A minibinder against a DUF3077 protein from Kushneria

The target, a DUF3077 domain-containing protein from Kushneria, or possibly one domain of it: MSHDIPLTTNVRHDVPVLVIRADADFQNLHDCAGRRLTAAKEMLFSIASVGIERAVAAEGRDLASIANAAYLLLEDADDMLLAIGRAHTREVADAREVRRG

The starting binder, 73 residues long: SSFFSFFSFDFFSVFRFDDDDDNFIVKIKREKGIKTITLKFDFDDDTNIYVTLEKKKDKLTLTIERKKKDDDD

In silico complex, binder last:
Amino acid sequence: MSHDIPLTTNVRHDVPVLVIRADADFQNLHDCAGRRLTAAKEMLFSIASVGIERAVAAEGRDLASIANAAYLLLEDADDMLLAIGRAHTREVADAREVRRG
Amino acid sequence: SSFFSFFSFDFFSVFRFDDDDDNFIVKIKREKGIKTITLKFDFDDDTNIYVTLEKKKDKLTLTIERKKKDDDD
């Protein structure tokens, strides 16, 4: 119950700042992951749709910054989706133990 | 309202969005020391766009590739 799941995007693995709450439910995890996936999608599509020539001319540094931002969003979303799997397994086990009458 | 479905395994995850005529797929592949995230965009009638982010150690690589849809099938 008190085992929050640290995000992969923390700077120091031994001193996590960002965590997924141990008691986060499926719907909240799904919604938070979806928001991050959508944000990354829109950002990357915007770059990709401009054309490679113009993107390169804007400087590799700008592309690197955008790539890093998108990666952070996608890593967080991936962590949240993995947490969904663990929450589902726990909920199934709990349901078997309670025995709904 | 928008929604997505997903499949997740130890080494592979797939997210599929079905939103506003937009068919958007994200694939995440996890190998020892390397994480690869590929996004497939339905760009127009003839073209898909693939954006790949590959993280290896402290390096992140961004790759953008435009492919004709006939080549994808």
């Amino acid at each position: 119950m008190s085992h929050d799941i640290p995000l992969t995007t923390n700077v120091r693995h031994d001193v996590p700042v960002l965590v997924i709450r141990a008691d986060a439910d499926f719907q909240n995890l799904h919604d938070c992951a979806g928001r991050r996936l959508t944000a990354a999608k829109e950002m990357l599509f915007s770059i990709a749709s401009v054309g490679i020539e113009r993107a390169v001319a804007a400087e590799g540094r700008d592309l690197a910054s955008i790539a890093n931002a998108a990666y952070l969003l996608l890593e967080d979303a991936d962590d949240m989706l993995l947490a969904i799997g663990r929450a589902h397994t726990r909920e199934v086990a709990d349901a078997r133990e309670v025995r709904r009458g | 309202s928008s929604f997505f479905s997903f499949f997740s395994f130890d080494f592979f995850s797939v997210f599929r969005f079905d939103d506003d005529d937009d068919n958007f797929i994200v694939k995440i592949k996890r190998e020892k020391g390397i994480k690869t995230i590929t996004l497939k965009f339905d760009f127009d009638d003839d073209t898909n766009i693939y954006v790949t982010l590959e993280k290896k150690k402290d390096k992140l690589t961004l790759t953008i590739e435009r492919k004709k849809k006939d080549d994808d099938d």

The site was a largely helical face of the target. It offered nonpolar side chains such as Leu37, Leu44, Phe45, Tyr71, Leu74 and Leu81, small residues such as Ala48 and Ala67, and charges at Lys41, Glu75 and Asp78. The binder laid six strands across it. Every structure and binding effect here came from computation, and none was measured. Each round began from the running best, which at first was the starting binder.

Round 1 made the changes F4E/F24I/F41A/L60M. The binder's Phe4 had touched target His30, Gly34, Leu37 and Leu81, and its Phe24 target Lys41. Its Phe41 had covered target Lys41, Leu44 and Phe45, and its Leu60 target Ala67, Asn68 and Tyr71. With these changes, the binder was predicted to hold the target far less firmly. It moved on the site, its Glu4 found no partner, and its Ala41 reached only target Lys41. Removing aromatic rings from two nonpolar patches was the likely cost.

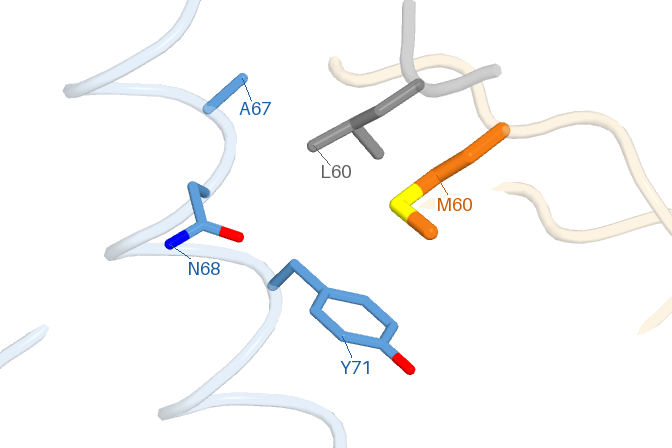
L60M near target Ala67, Asn68 and Tyr71, with the old side chain gray, the new one orange and target residues blue. The close-ups each come from a single predicted structure, whose polar contacts are dashed; the text follows the consensus of the predictions, so the two can differ.

Round 2 tried F6M/F24M/R30H/V51L. Binder Phe6, Phe24 and Val51 had rested on target Ile84, Lys41 and Leu44 respectively, while binder Arg30 formed a salt bridge with target Asp78. The prediction placed this variant far below the running best. It could not be positioned reliably on the target, so there were no new contacts from which to assign blame.

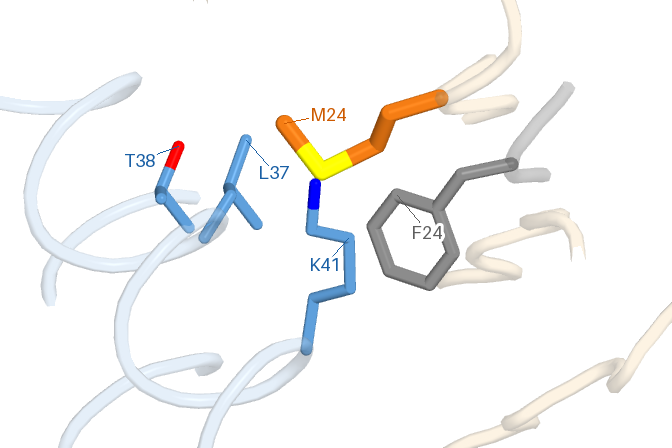
F24M near target Leu37, Thr38 and Lys41.

Round 3 introduced S13T/F24T/E54K/D70K. Binder Ser13 had grazed target Asp78, loop residue Phe24 had leaned on target Lys41, and binder Glu54 and Asp70 had lain off the interface. In the model, the set seemed to help binding, and it became the running best. The new Thr13 hydrogen-bonded to target Asp78, while Thr24 kept the contact with target Lys41, which binder Phe17 and Leu39 now also reached. Threonine suits strands and may have presented its hydroxyl better than serine, though no change was tested alone.

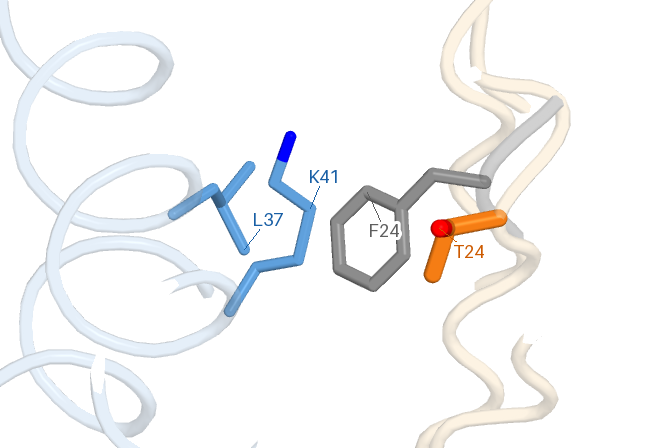
F24T near target Leu37 and Lys41.

Round 4 tested L53D/L60D. Both binder leucines had lain against target Ala67 and Tyr71, with Leu60 also meeting target Asn68. Predicted binding dropped sharply, and no dependable bound arrangement emerged. Burying a carboxylate means stripping away its water, and this patch probably offered no positive partner to repay that cost.

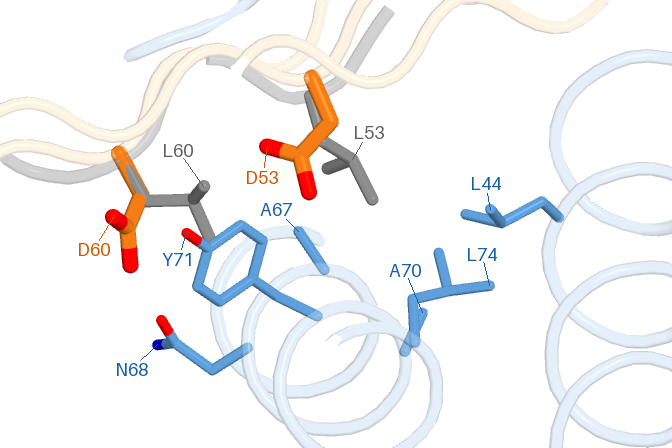
L53D/L60D laid onto the earlier design's pose, near target Ala67, Asn68, Tyr71 and Leu74.

Round 5 brought F17L/I64E. Binder Phe17 had touched target Leu37, Thr38 and Lys41, and binder Ile64 target Ala48 and Ile52. This form was expected to grip the target about as tightly, so the running best stayed. Leu17 retained only target Leu37, while Glu64 hydrogen-bonded to the backbone of target Ile52. That bond, and new contacts from binder Leu62, may have offset packing lost around target Lys41 and Tyr71.

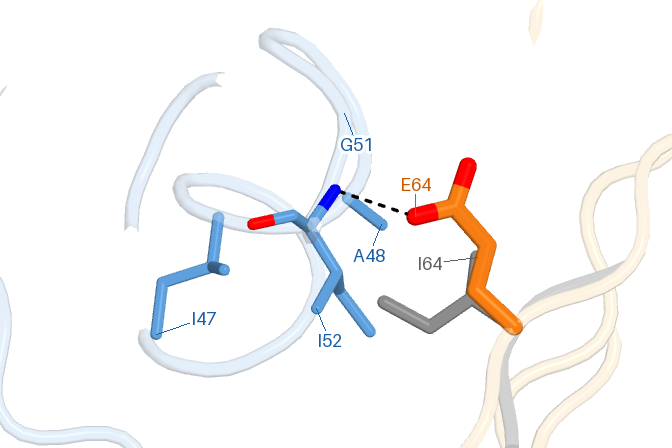
I64E near target Ile47, Ala48, Gly51 and Ile52.

Round 6 examined R30N/F43L. Binder Arg30 had paired with target Asp78, and binder Phe43 had met target Phe45 and Ser49. The modelled binder held the target about as firmly, and neither change was kept. Asn30 lost the salt bridge, and Leu43 still reached target Phe45. The bridge appeared dispensable, perhaps because binder Lys35 offered another positive charge nearby.

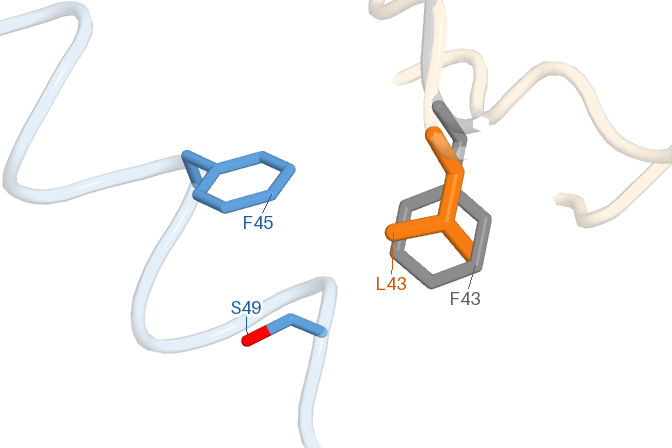
F43L near target Phe45 and Ser49.

Round 7 combined F43L/L62K/T63Y/R66Q. Binder Phe43 had touched target Phe45 and Ser49, and binder Leu62 target Leu63 and Ala67. The binder's Arg66 had hydrogen-bonded to the backbone of target Ala48, and its Thr63 had no regular partner. Computation put the variant far below the running best. The binder settled in a different position, with none of the new residues engaging the target. Since F43L had been tolerated, suspicion fell mainly on the charge introduced at binder position 62 and the loss of the arginine.

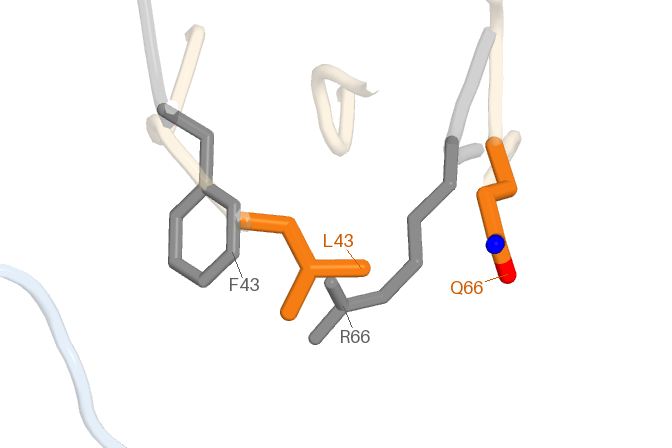
F43L/R66Q with the old binder laid onto the variant's pose, where no target residue is near enough to draw.

Round 8 made the changes F15H/R30D/L53E/I64V. Binder Phe15 had covered target Leu37 and Leu81, and binder Arg30 had bridged to target Asp78. Binder Leu53 had met target Ala67 and Tyr71, and binder Ile64 target Ala48 and Ile52. The set seemed to hurt predicted binding badly, leaving no trustworthy placement. Plausibly the new Asp30 repelled target Asp78, and Glu53 again brought a charge to a nonpolar patch.

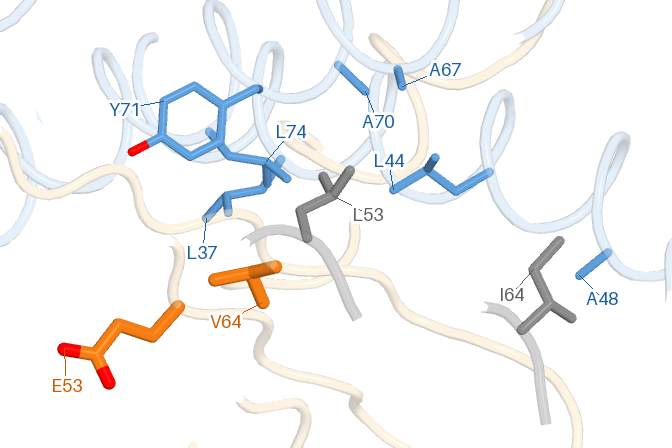
L53E/I64V laid onto the earlier design's pose, near target Ala48, Ala67, Tyr71 and Leu74.

Round 9 tried I37F/L53Q. Binder Ile37 had touched target Tyr71 and Leu74, and binder Leu53 target Ala67 and Tyr71. Computed binding stayed about level, and the pair was set aside. The larger Phe37 extended to target Glu75 and Asp78, while Gln53 hydrogen-bonded to the backbone at target Ala67 and Tyr71. Set beside the acidic variants, this suggested that binder position 53 could accept a polar residue if it was uncharged.

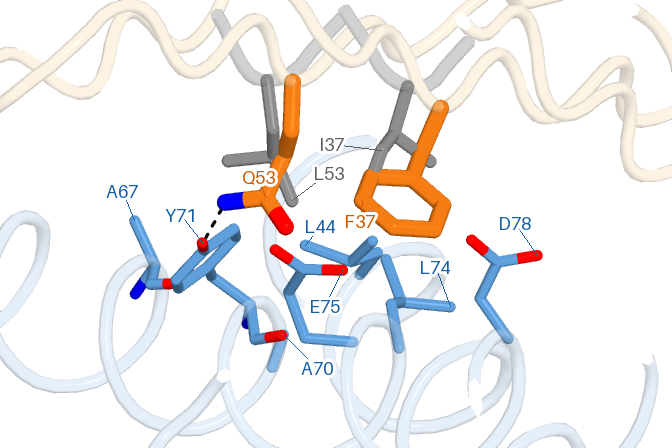
I37F/L53Q near target Ala67, Tyr71, Leu74, Glu75 and Asp78.

Round 10 tested L62S/I64K. Binder Leu62 had lain against target Leu63 and Ala67, and binder Ile64 against target Ala48 and Ile52. This form was predicted to grip far less tightly, and the model could not settle on a complex. Binder position 64 had already accepted glutamate, so the loss of nonpolar bulk at 62 was the likelier cause, although the lysine could not be cleared.

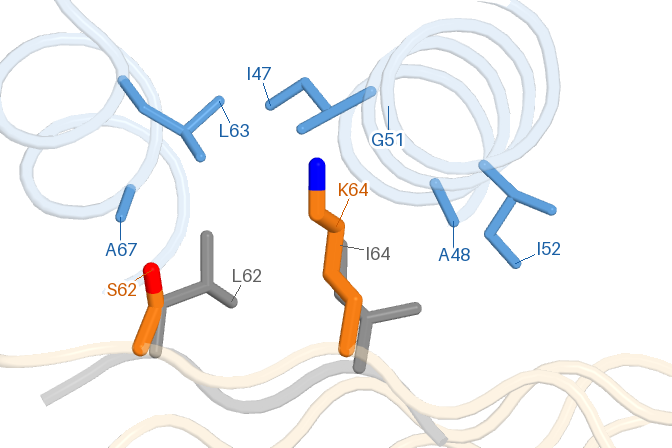
L62S/I64K near target Ala48, Ile52, Leu63 and Ala67.

Round 11 introduced F4Y/F15V. In the running best, binder Phe4 had touched target His30, Gly34 and Leu81, and binder Phe15 target Leu37 and Leu81. With the pair, the binder was predicted to hold the target more firmly, and it became the running best. Tyr4 kept the old contacts, added target Leu37 and hydrogen-bonded to the backbone of target His30. Val15 touched only target Leu37. The smaller valine may have made room for the tyrosine, but their contributions were not separated.

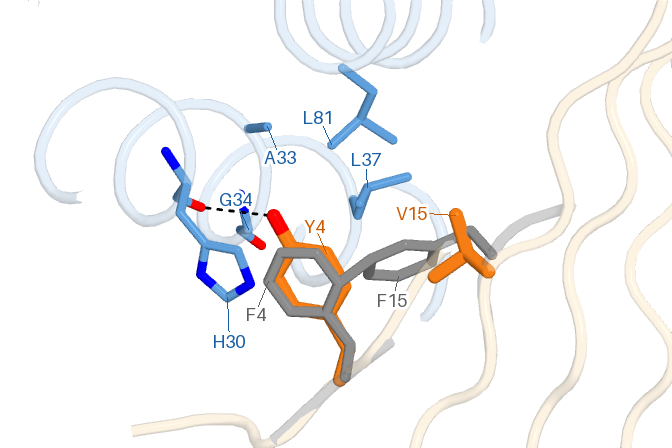
F4Y/F15V near target His30, Gly34, Leu37 and Leu81.

Round 12 brought K27E/F43Y. Binder Lys27 had made no lasting contact, and binder Phe43 had met target Phe45 and Ser49. The prediction placed the variant level with the running best, which stayed. Glu27 remained off the interface and Tyr43 kept the same partners, so the added hydroxyl apparently offered little.

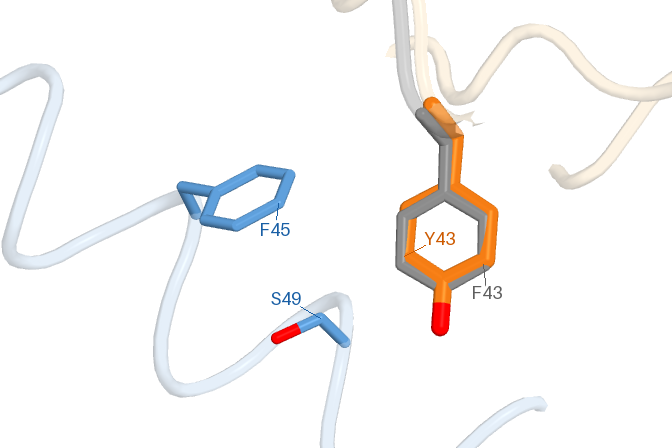
F43Y near target Phe45 and Ser49.

Round 13 combined F9I/D10E/K55M/L62M. Binder Phe9 had brushed target Leu82, and binder Asp10 had no partner. Binder Lys55 had rested on target Tyr71, and binder Leu62 on target Ala67. The set seemed neutral for predicted binding and was not adopted. Met55 kept target Tyr71, and Met62 touched target Leu63 and Ala67. Methionine presumably preserved the nonpolar bulk that lysine and serine had failed to supply at binder position 62.

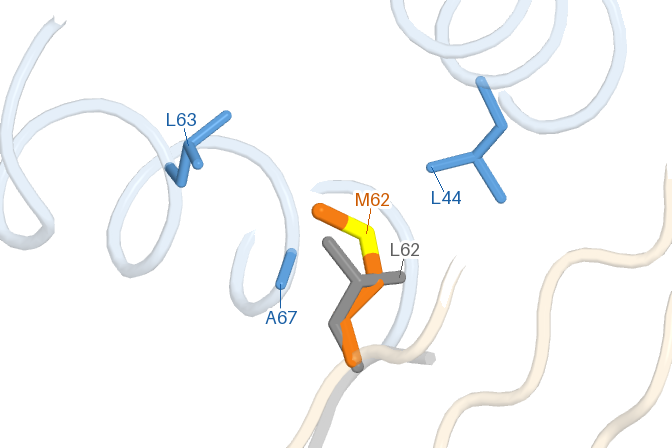
L62M near target Leu44, Leu63 and Ala67.

Round 14 examined S8I/F43Y. Binder Ser8 had only skimmed target Leu81 and Leu82, while binder Phe43 had touched target Phe45 and Ser49. Modelled binding stayed level, and the running best was retained. Tyr43 again matched the old contacts. Ile8 settled against target Leu82, perhaps too near the rim of the site to matter.

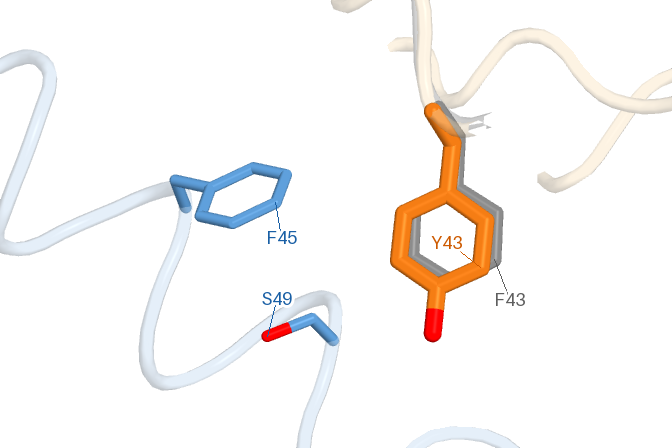
F43Y beside target Phe45 and Ser49.

Round 15 made the changes S2N/F17W/L39W/R66K. Binder Ser2 had grazed target Thr38, binder Phe17 had met target Leu37 and Lys41, and binder Leu39 target Lys41 and Leu44. Binder Arg66 had hydrogen-bonded to the backbone of target Ala48 and Ser49. This form was expected to grip the target less tightly. Trp39 reached further, to target Ala40 and Leu74, but Lys66 lost the hydrogen bonds, and binder Lys35 and Leu53 left target Tyr71. The tryptophans may have crowded the interface, and lysine may have been a poor substitute for arginine's broad, hydrogen-bonding tip.

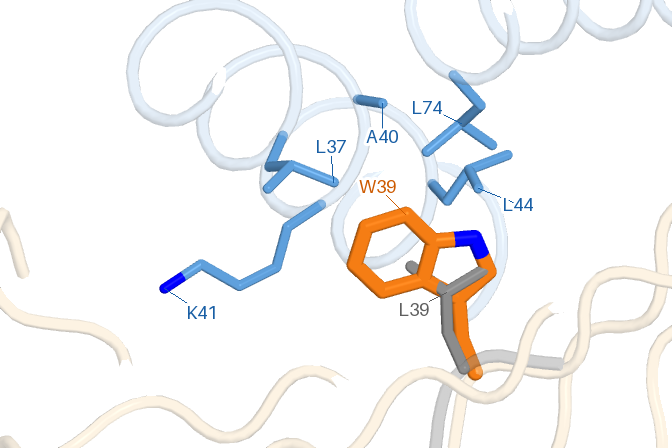
L39W near target Ala40, Lys41, Leu44 and Leu74.

Round 16 tried D10L/F17N/F41M/I64L. Binder Asp10 had been free of the target, and binder Phe17 had touched target Leu37 and Lys41. Binder Phe41 had covered target Lys41, Leu44 and Phe45, and binder Ile64 target Ala48. The modelled binder held the target far less firmly. It slid on the site, its Asn17 lost contact, its Met41 missed target Leu44, and its Tyr4 left target His30. Leucine had sufficed at binder position 17, so a polar residue there was a likely fault, as was losing the ring at binder position 41.

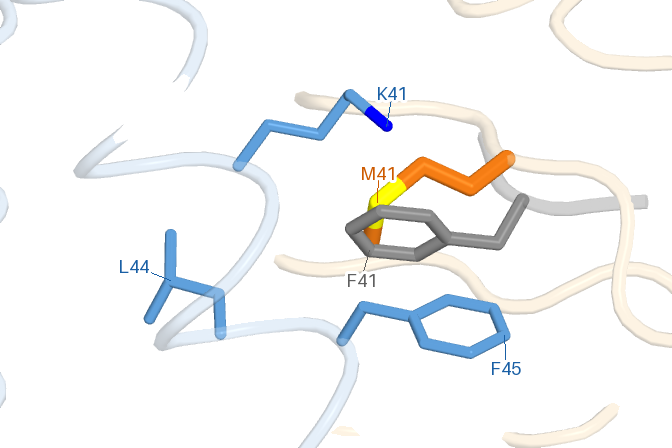
F41M near target Lys41, Leu44 and Phe45.

Round 17 tested F43Y/D72E. Binder Phe43 had lain against target Phe45 and Ser49, and binder Asp72 sat in a loop without target partners. Computation ranked the variant level with the running best, which stood. Neither position changed its contacts, as one might expect of such conservative substitutions.

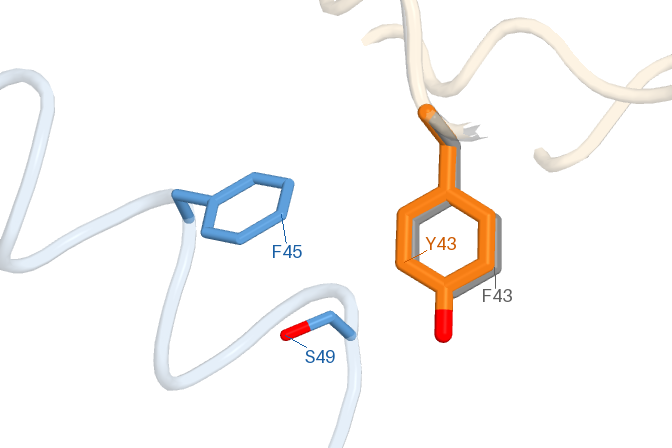
F43Y next to target Phe45 and Ser49.

Round 18 introduced S8I/D10G. Binder Ser8 had lightly touched target Leu81 and Leu82, and binder Asp10 had not engaged the target. The pair seemed neutral for predicted binding and was not kept. Ile8 met both target leucines, while binder Lys35 lost its salt bridge to target Asp78. These effects may have cancelled, or both may have been small.

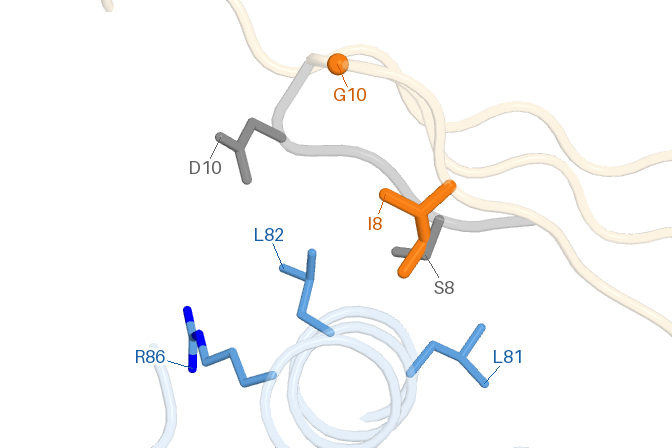
S8I/D10G near target Leu81, Leu82 and Arg86.

Round 19 brought F7Y/S8I. Binder Phe7 had no regular partner, and binder Ser8 had skimmed target Leu81 and Leu82. Predicted binding stayed level, leaving the running best in place. Tyr7 remained off the interface, and Ile8 again touched target Leu82 without evident benefit.

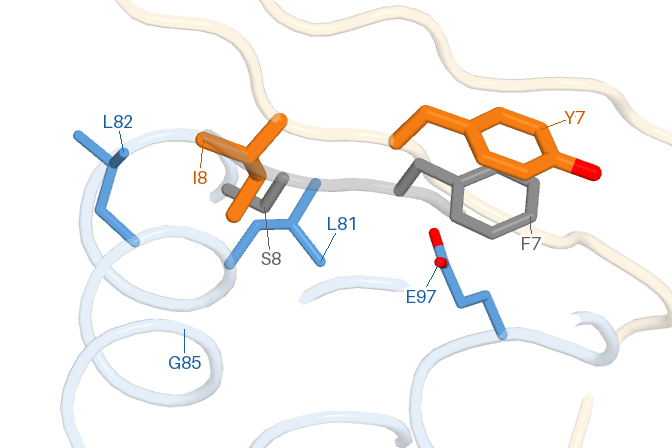
F7Y/S8I near target Leu81, Leu82, Gly85 and Glu97.

The overall best design came from round 11 and carried F4Y/S13T/F15V/F24T/E54K/D70K. It was predicted to bind far better than the start, with a confidently modelled interface.

Its sequence: SSFYSFFSFDFFTVVRFDDDDDNTIVKIKREKGIKTITLKFDFDDDTNIYVTLKKKKDKLTLTIERKKKKDDD

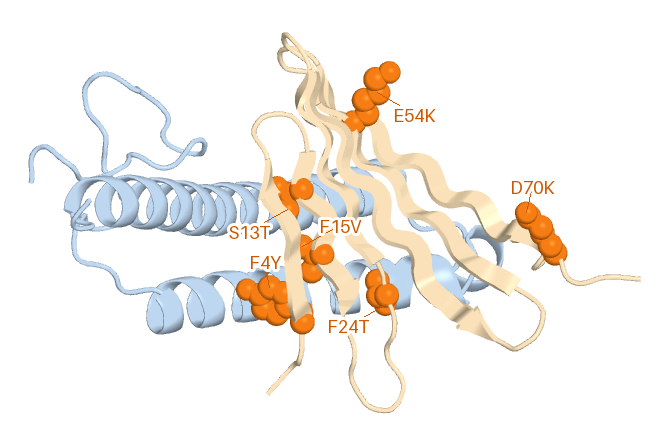
The whole final complex, with the target pale blue, the binder pale orange and the side chains that differ from the start as orange spheres.

The predictions favored a broad nonpolar face with hydrogen bonds at its ends, though the changes always came in groups and each position's role remained an inference. At one end, they favored binder Tyr4 against target His30, Gly34, Leu37 and Leu81, with valine at binder position 15 and phenylalanine or leucine at 17. In the middle, they favored binder Phe41 over target Lys41, Leu44 and Phe45. Around target Ala67 and Tyr71, the binder did best with leucine at 60, leucine or methionine at 62, and an uncharged residue at 53. At the other end, keeping binder Arg66 on the backbone of target Ala48 and Ser49 was favored.

Threonines at binder positions 13 and 24 belonged to a favored set, while binder positions 8 and 43 and the salt bridge from binder Arg30 offered latitude. The predictions argued against acids at binder positions 4, 53 and 60, lysine or serine at 62, asparagine at 17, loss of the ring at 41, and paired tryptophans at 17 and 39.